Substitutions in an antibody Fv against an AsnC/Lrp regulator

The target is an AsnC/Lrp family transcriptional regulator from Paracoccaceae, and the sequence may cover just one domain. The site centres on the end of a helix and the loop that follows it, flanked by strands and a second helix.

Target sequence: MRCVFVQFRCQPGKTYEVADAIYAREVVSELYSTSGDYDLIAKVYIPEEADVGHWLTGALFDIPGISRTLTTMTFKAF

Starting Fv: VH: QVQLVQSGAEVKKPGASVKVSCKAFGYIYTFQGIHWVRQAPGQGLEWVGWIRPDRGKTNYAQKFQGRVTMTRDTSISTAYMELSRLRSDDTAVYYCARPAGGTPYLAIWGQGTMVTVSS VL: DIQMTQSPSSVSASVGDRVTIACRASESISKFLNWYQQRPGKAPQLLIYAASNLQSGVPSRFSGSGSGTDFTLTINSLQPEDFATYYCQQLYRISRTFGGGTKLEIK

Co-folded model of the target and the binder:
Amino acid sequence: MRCVFVQFRCQPGKTYEVADAIYAREVVSELYSTSGDYDLIAKVYIPEEADVGHWLTGALFDIPGISRTLTTMTFKAF
Amino acid sequence: QVQLVQSGAEVKKPGASVKVSCKAFGYIYTFQGIHWVRQAPGQGLEWVGWIRPDRGKTNYAQKFQGRVTMTRDTSISTAYMELSRLRSDDTAVYYCARPAGGTPYLAIWGQGTMVTVSS
Amino acid sequence: DIQMTQSPSSVSASVGDRVTIACRASESISKFLNWYQQRPGKAPQLLIYAASNLQSGVPSRFSGSGSGTDFTLTINSLQPEDFATYYCQQLYRISRTFGGGTKLEIK
Repeated sequence: MRCVFVQFRCQPGKTYEVADAIYAREVVSELYSTSGDYDLIAKVYIPEEADVGHWLTGALFDIPGISRTLTTMTFKAF
Repeated sequence: QVQLVQSGAEVKKPGASVKVSCKAFGYIYTFQGIHWVRQAPGQGLEWVGWIRPDRGKTNYAQKFQGRVTMTRDTSISTAYMELSRLRSDDTAVYYCARPAGGTPYLAIWGQGTMVTVSS
Repeated sequence: DIQMTQSPSSVSASVGDRVTIACRASESISKFLNWYQQRPGKAPQLLIYAASNLQSGVPSRFSGSGSGTDFTLTINSLQPEDFATYYCQQLYRISRTFGGGTKLEIK
């Protein structure tokens, strides 16, 4: 399993609904609300052999109420 | 190679409680939930609720709110479902189930636990 | 809760027949729908995930389609082992609701 971080900007009034839907995907080990340009940050687990962009779109980005995402790839955990 | 092994059949009287266990063997991700699903004789599948082992967060179907409690003991990789104030229409096979690998899909099912509620 | 309506509740068919089972959600669930097969006395088994993807080991005579609120499971050229009960399940929300089931019986 590969780990990435995803930040989500939500449409006004949609943050809790989007968070519940993200949590329901059972691919996220940690999910937090955040200040600044984004409303949520998630630690996401992705199958090692998966195309990251395709996988995230199918698992998370098709959730209604998301207006913007930023994916941060990771390489080594310390 | 994940397996879920459930506790044995239970016979209860109306008004009692039952606690069913579900022990996981093999590697699991603690951010993936243990789901409980029941099936009354001759009836369809009914989702009871879910517990996420990492923080113990639960979500229950509205029908069971106030009567069901799901817990876990991560040290022995075991989840529990307790259903209180039992009625005859709670007679069912109770399954635990969970996702396999990095997927959200309930691919791994326990063998089921028959709970019979009769006077 | 999202209500899931399956139709028909039962169907009689012969080996070799083509059968289509419908599942309708009370609100849009995108493609967050699974199909399960349950043989008598056994736990359910995952058949199709994300509306149209076959689980590993599932024969190609099974197919799923749909998105939004209307979904179908199709079985081409029924085999003796396909006589079972089929359930859809939404996983759009945390509350995972199942359809009422479709029992497929031998004619």

Numbering runs sequentially along each chain. All structures and effects on binding are computed, and none has been checked by experiment.

In the starting model, target Glu26 forms hydrogen bonds with heavy-chain Gln32, Gly33 and His35 and a salt bridge with light-chain Arg96. Next to it, target Arg25 meets heavy-chain Pro104, light-chain Phe32 and the CDR-L3 backbone. Each round makes one substitution in the best design so far, called the reference, and is judged against it.

Round 1. Under heavy-chain Phe31→Asn, predicted binding is worse. In CDR-H1, the phenyl ring lies across target Glu26, Val27, Val28, Ser29 and Tyr45, of which Asn reaches only Ser29. A small polar side chain probably covers too little of this partly hydrophobic patch. Phe stays.

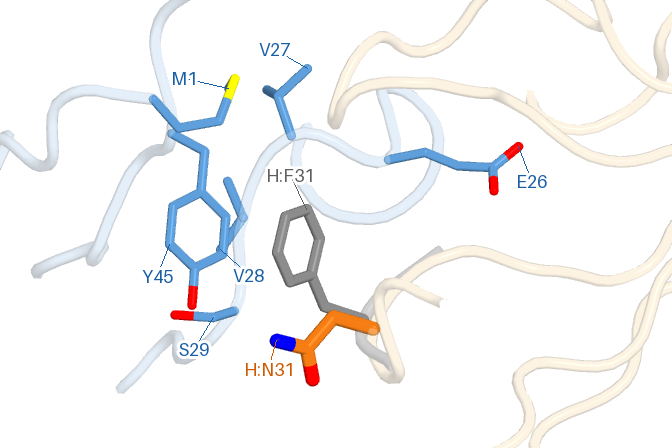
Heavy-chain Phe31→Asn, with the old side chain gray, the new one orange, and target residues including Val27, Ser29 and Tyr45 blue. Each close-up shows one of several predicted models, with close polar atoms joined by dashes; the text counts only contacts that most of the models share.

Round 2. Heavy-chain Gln32→Tyr comes next, and it impairs modelled binding. Both side chains rest against target Glu26 from CDR-H1, but only Gln hydrogen-bonds to its backbone. Heavy-chain Pro104 gains contact with Glu26, which apparently does not repay the lost bond. Gln stays.

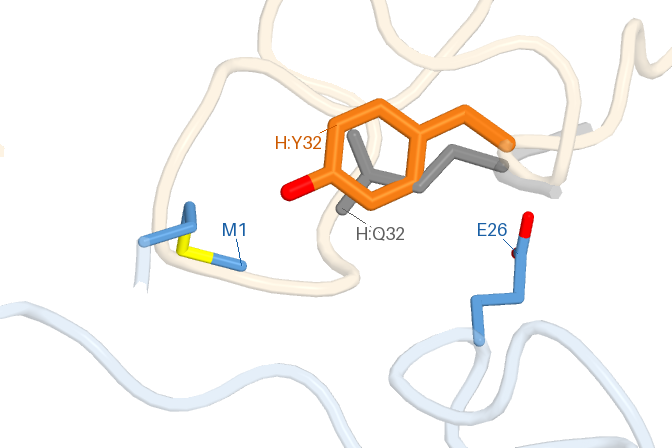
Heavy-chain Gln32→Tyr beside target Met1 and Glu26.

Round 3. Upon heavy-chain Ala107→Ser, the complex is predicted to form about as readily. Neither residue makes lasting contact with the target from this CDR-H3 position, so the added hydroxyl has no evident partner there. The reference is unchanged.

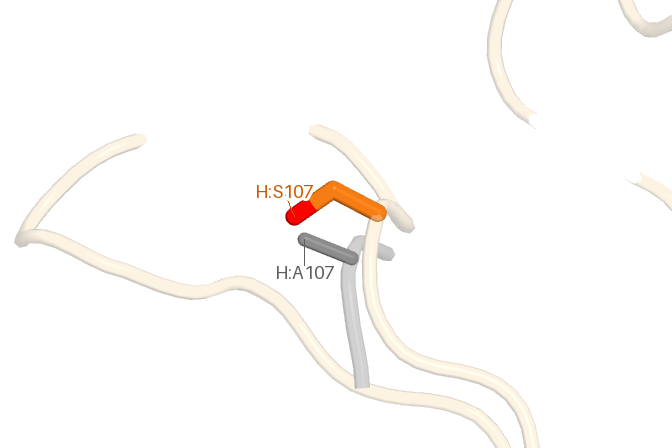
Heavy-chain Ala107→Ser, with no target residue near enough to draw.

Round 4. Light-chain Tyr92→Leu gives what is predicted to be a better binder than the reference. In CDR-L3, Tyr leans on target Pro64 and hydrogen-bonds through its backbone to Arg25, whereas Leu only grazes Ala21, Ala24, Arg25 and Pro64. However, light-chain Phe32 now contacts target Asp62, and light-chain Arg96 settles against target Ala24. The smaller residue may let its neighbours fit more closely. Leu92 is carried forward.

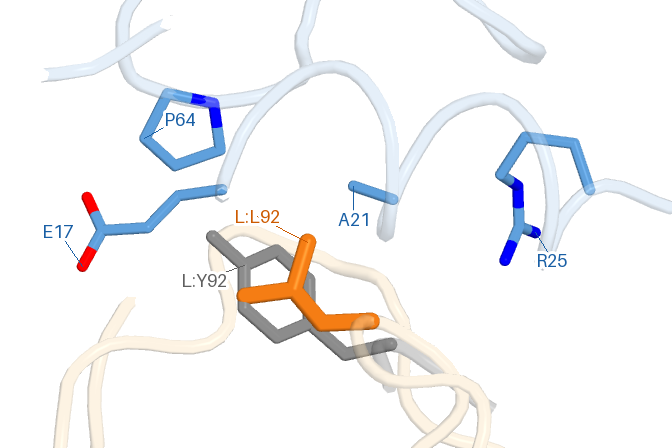
Light-chain Tyr92→Leu among target Glu17, Ala21, Arg25 and Pro64.

Round 5. The light-chain Phe32→Leu variant is expected to be less able to bind. The CDR-L1 ring covers target Arg25, Asp62 and Ile63, while Leu merely brushes Arg25 and Gly58. Light-chain Ile94 and Arg96 also lose packing against the target helix. A flat aromatic face often suits an arginine, and a branched aliphatic group seems a poor replacement. Phe stays.

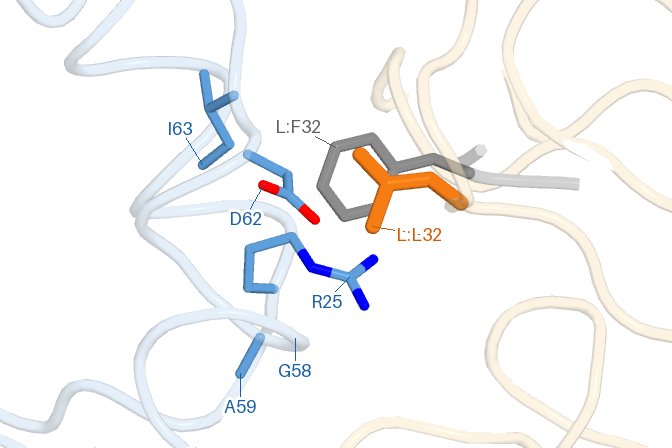
Light-chain Phe32→Leu facing target Arg25, Gly58, Asp62 and Ile63.

Round 6. Under light-chain Phe32→Gly, computed binding is far worse. The position loses its hold on target Arg25, Asp62 and Ile63. The hydrogen bonds from heavy-chain Gln32 to target Glu26 and from light-chain Leu91 to target Arg25 also disappear, suggesting that the ring steadies the wider interface. Gly is discarded.

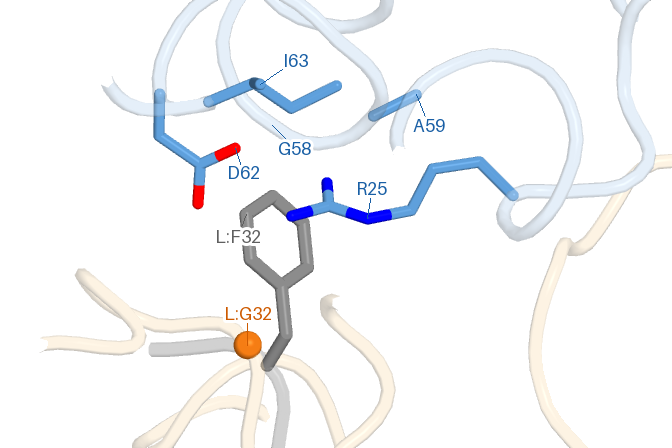
Light-chain Phe32→Gly near target Arg25, Asp62 and Ile63.

Round 7. Light-chain Phe32→Met is examined next, and it severely impairs predicted binding. Met keeps contact with target Arg25 but gives up Asp62 and Ile63, and heavy-chain Gln32 again loses its hydrogen bond. Hydrophobic bulk alone appears insufficient, although the contacts do not fully explain why Met fares worse than Leu. The reference keeps Phe.

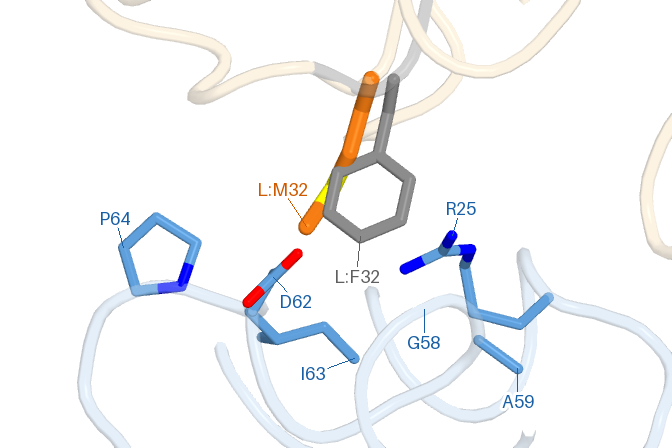
Light-chain Phe32→Met with target Arg25, Asp62, Ile63 and Pro64.

Round 8. Upon light-chain Ile94→Leu, the modelled complex forms about as readily. From CDR-L3, both isomers lie against Asp20, Tyr23 and Ala24 on the target helix. Moving the branch point seems to matter little when size and hydrophobicity are conserved. Ile stays.

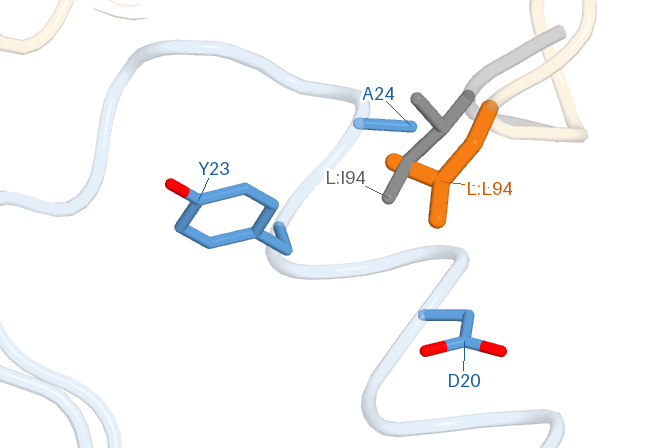
Light-chain Ile94→Leu beside target Asp20, Tyr23 and Ala24.

Round 9. With light-chain Lys31→Asn, the binder is predicted to be on par with the reference. This CDR-L1 residue only skims target Asp62 in either form, so removing the positive charge probably sacrifices little in this model. Lys stays.

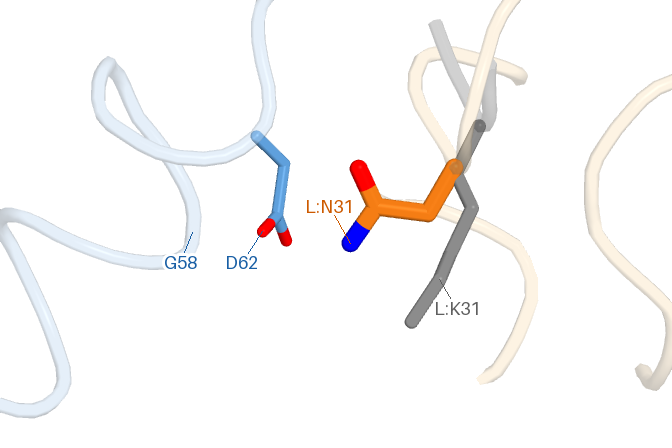
Light-chain Lys31→Asn near target Gly58 and Asp62.

Round 10. The light-chain Leu91→Ile variant is expected to be better able to bind. This CDR-L3 position keeps its backbone hydrogen bond to target Arg25, and the changes occur around it. Light-chain Lys31 now touches target Gly58 and hydrogen-bonds to its backbone, while the backbone of light-chain Leu92 bonds to target Arg25. Light-chain Arg96 loses its packing against target Ala24. The altered shape may position nearby residues more favourably. Ile91 joins the reference.

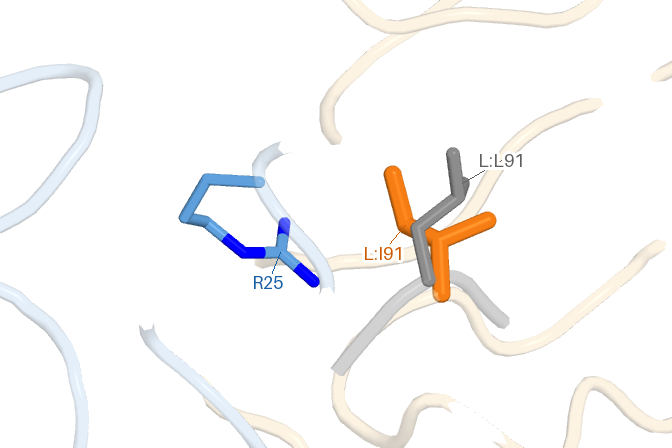
Light-chain Leu91→Ile next to target Arg25.

Round 11. Under heavy-chain Phe31→Tyr, predicted binding is essentially unaffected. Tyr retains contact with target Glu26, Val27 and Tyr45 and lets go of Ser29. Taken with the Asn result, this suggests that the ring's coverage matters more than the Ser29 contact. Phe stays.

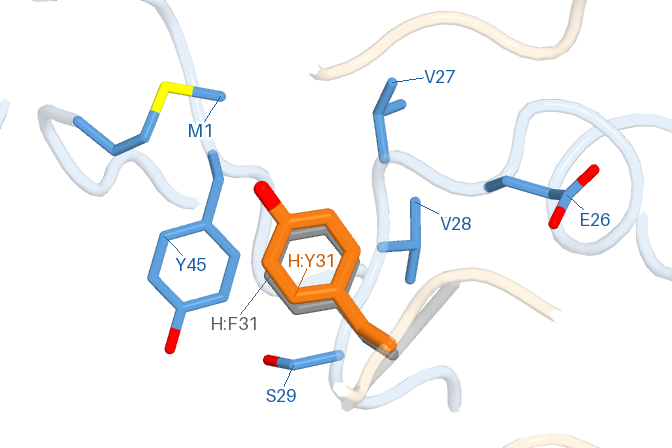
Heavy-chain Phe31→Tyr with target Glu26, Val27, Ser29 and Tyr45.

Round 12. Light-chain Lys31→Met follows, and it greatly impairs computed binding. In the current reference, Lys forms a salt bridge with target Asp62 as well as its hydrogen bond to Gly58. Met can make neither and simply rests on Gly58. Light-chain Leu92 and Ile94 also lose backbone hydrogen bonds to the target. Asn may have been tolerated because Lys was scarcely engaged in that earlier reference, or because Asn is polar. Lys stays.

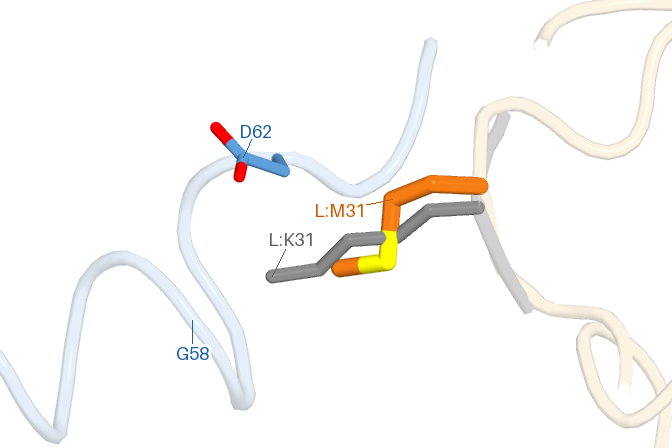
Light-chain Lys31→Met facing target Gly58 and Asp62.

Round 13. Upon light-chain Leu92→Asp, the complex is predicted to form far less readily. Asp keeps the backbone hydrogen bond to target Arg25 and adds a salt bridge with it. Elsewhere, heavy-chain Pro99 parts from target Glu26, and light-chain Ser30 loses a hydrogen bond to target Asp62. Stripping water from a carboxylate near target Ala21 and Pro64 may cost more than the ion pair returns. Leu stays.

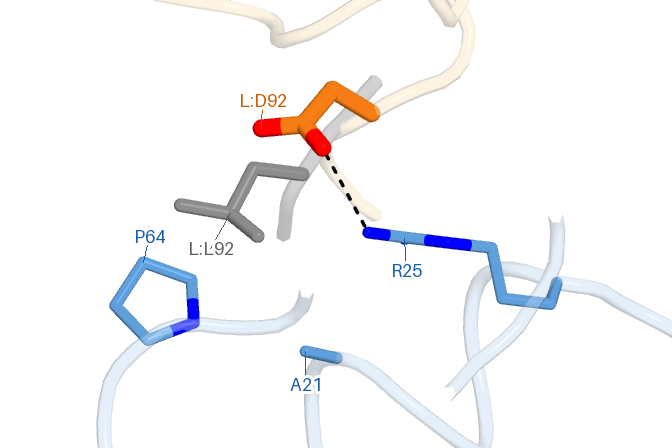
Light-chain Leu92→Asp among target Ala21, Arg25 and Pro64.

Round 14. Heavy-chain Gly102→Leu gives what is modelled as a better binder than the reference. In CDR-H3, Gly hardly reaches target Met1, whereas Leu nestles against Met1, Val27, Tyr45, Ile46 and Pro47. Burying this hydrophobic patch probably outweighs the losses, which include the contact between heavy-chain Trp50 and target Tyr23. Leu102 is carried forward.

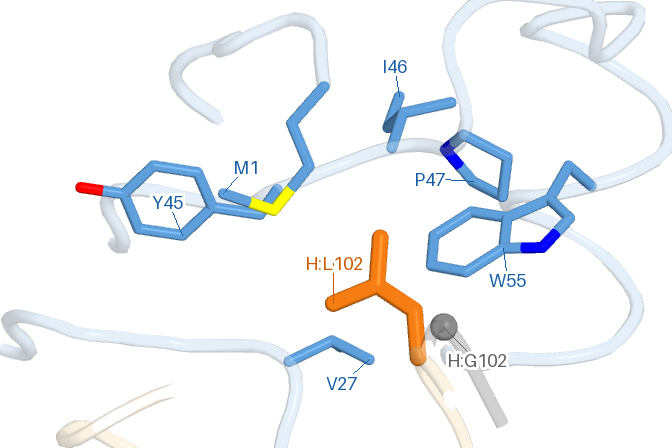
Heavy-chain Gly102→Leu with target Met1, Val27, Tyr45, Ile46 and Pro47.

Round 15. The light-chain Leu92→Asp variant, now made in the updated reference, is expected to be far less able to bind. A salt bridge to target Arg25 replaces Leu's glancing contacts. Heavy-chain Phe31 and Pro99 both lose target Glu26, and heavy-chain Leu102 loses target Val27. Once more, an attractive charge pair seems to come at the expense of packing elsewhere. Asp is discarded.

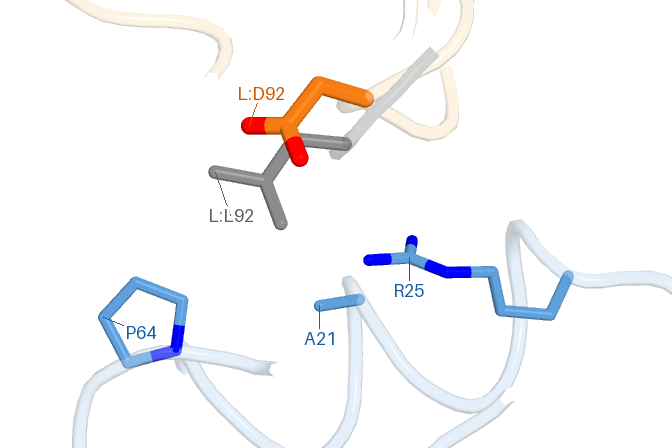
Light-chain Leu92→Asp beside target Ala21, Arg25 and Pro64.

Round 16. Under light-chain Ile91→Tyr, modelled binding is about the same. Tyr preserves the backbone hydrogen bond to target Arg25 and also lies against that residue, while light-chain Arg96 no longer sits close to its like charge. These changes look helpful, and the contacts do not explain the lack of a gain. Ile stays.

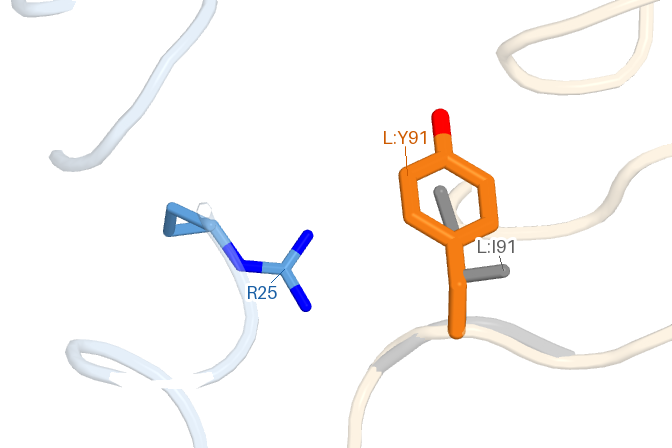
Light-chain Ile91→Tyr next to target Arg25.

Round 17. Light-chain Leu92→Tyr revisits the starting residue, and it impairs predicted binding. Tyr presses on target Ala21 and Pro64 and bonds through its backbone to Arg25, all of which Leu only grazes. Heavy-chain Arg52 also gains a hydrogen bond to target Tyr23. Yet heavy-chain Phe31 loses target Glu26 and heavy-chain Leu102 loses target Val27, so firmer contact here may unsettle the heavy-chain side. Leu stays.

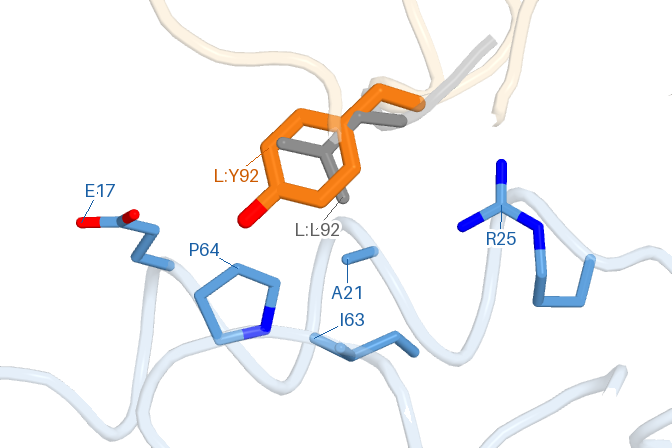
Light-chain Leu92→Tyr among target Glu17, Ala21, Arg25, Ile63 and Pro64.

Round 18. Upon light-chain Ile91→Trp, the computed complex forms far less readily. Like Tyr, Trp keeps the backbone hydrogen bond and adds packing against target Arg25, but heavy-chain Trp50 loses contact with target Glu26. The indole may exceed the space available, though the contacts alone do not account for so large a drop. Ile stays.

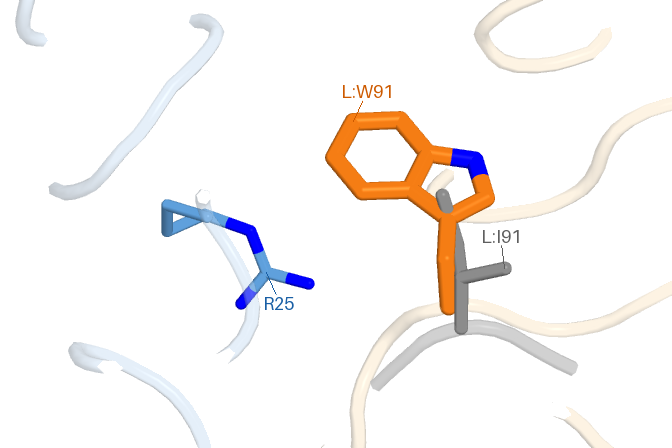
Light-chain Ile91→Trp beside target Arg25.

The best design overall is the reference set in round 14. It carries light-chain Tyr92→Leu, light-chain Leu91→Ile and heavy-chain Gly102→Leu. It is predicted to bind far better than the start, and its interface is modelled with confidence.

Final Fv: VH: QVQLVQSGAEVKKPGASVKVSCKAFGYIYTFQGIHWVRQAPGQGLEWVGWIRPDRGKTNYAQKFQGRVTMTRDTSISTAYMELSRLRSDDTAVYYCARPAGLTPYLAIWGQGTMVTVSS VL: DIQMTQSPSSVSASVGDRVTIACRASESISKFLNWYQQRPGKAPQLLIYAASNLQSGVPSRFSGSGSGTDFTLTINSLQPEDFATYYCQQILRISRTFGGGTKLEIK

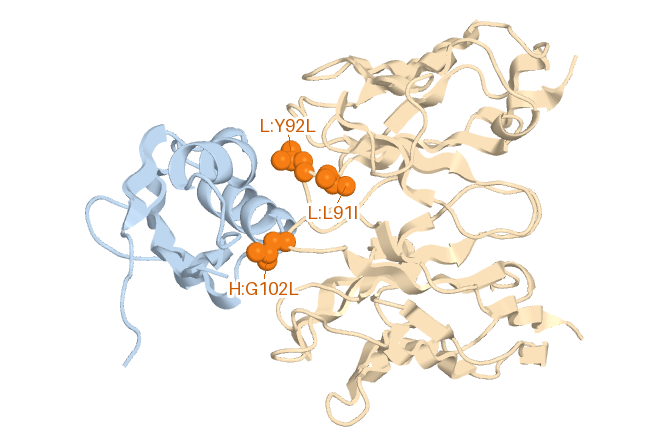
The whole final complex, with the target pale blue, the binder pale orange, and side chains that differ from the start as orange spheres.

The predictions favor a binder built around target Arg25 and Glu26. Glu26 sits in a polar network of heavy-chain Gln32, Gly33 and His35 and light-chain Arg96, where trading Gln for Tyr is unfavourable. Arg25, Asp62 and Ile63 are best served by Phe at light-chain 32, with Leu, Met and Gly all falling short. Lys at light-chain 31 is worth keeping where it reaches target Gly58 and Asp62.

On the hydrophobic patch around target Met1, Val27 and Tyr45, the models favor Leu at heavy-chain 102 and an aromatic ring, Phe or Tyr, at heavy-chain 31. In the light chain, they favor Ile or Tyr at 91, a lightly touching Leu at 92, and Ile or Leu at 94 against the target helix.

They argue against shrinking the aromatic contacts, and against Met at light-chain 31, Trp at light-chain 91, and Tyr or especially Asp at light-chain 92. On this target, a new salt bridge or closer local contact is best weighed against any packing lost around Glu26 and Val27.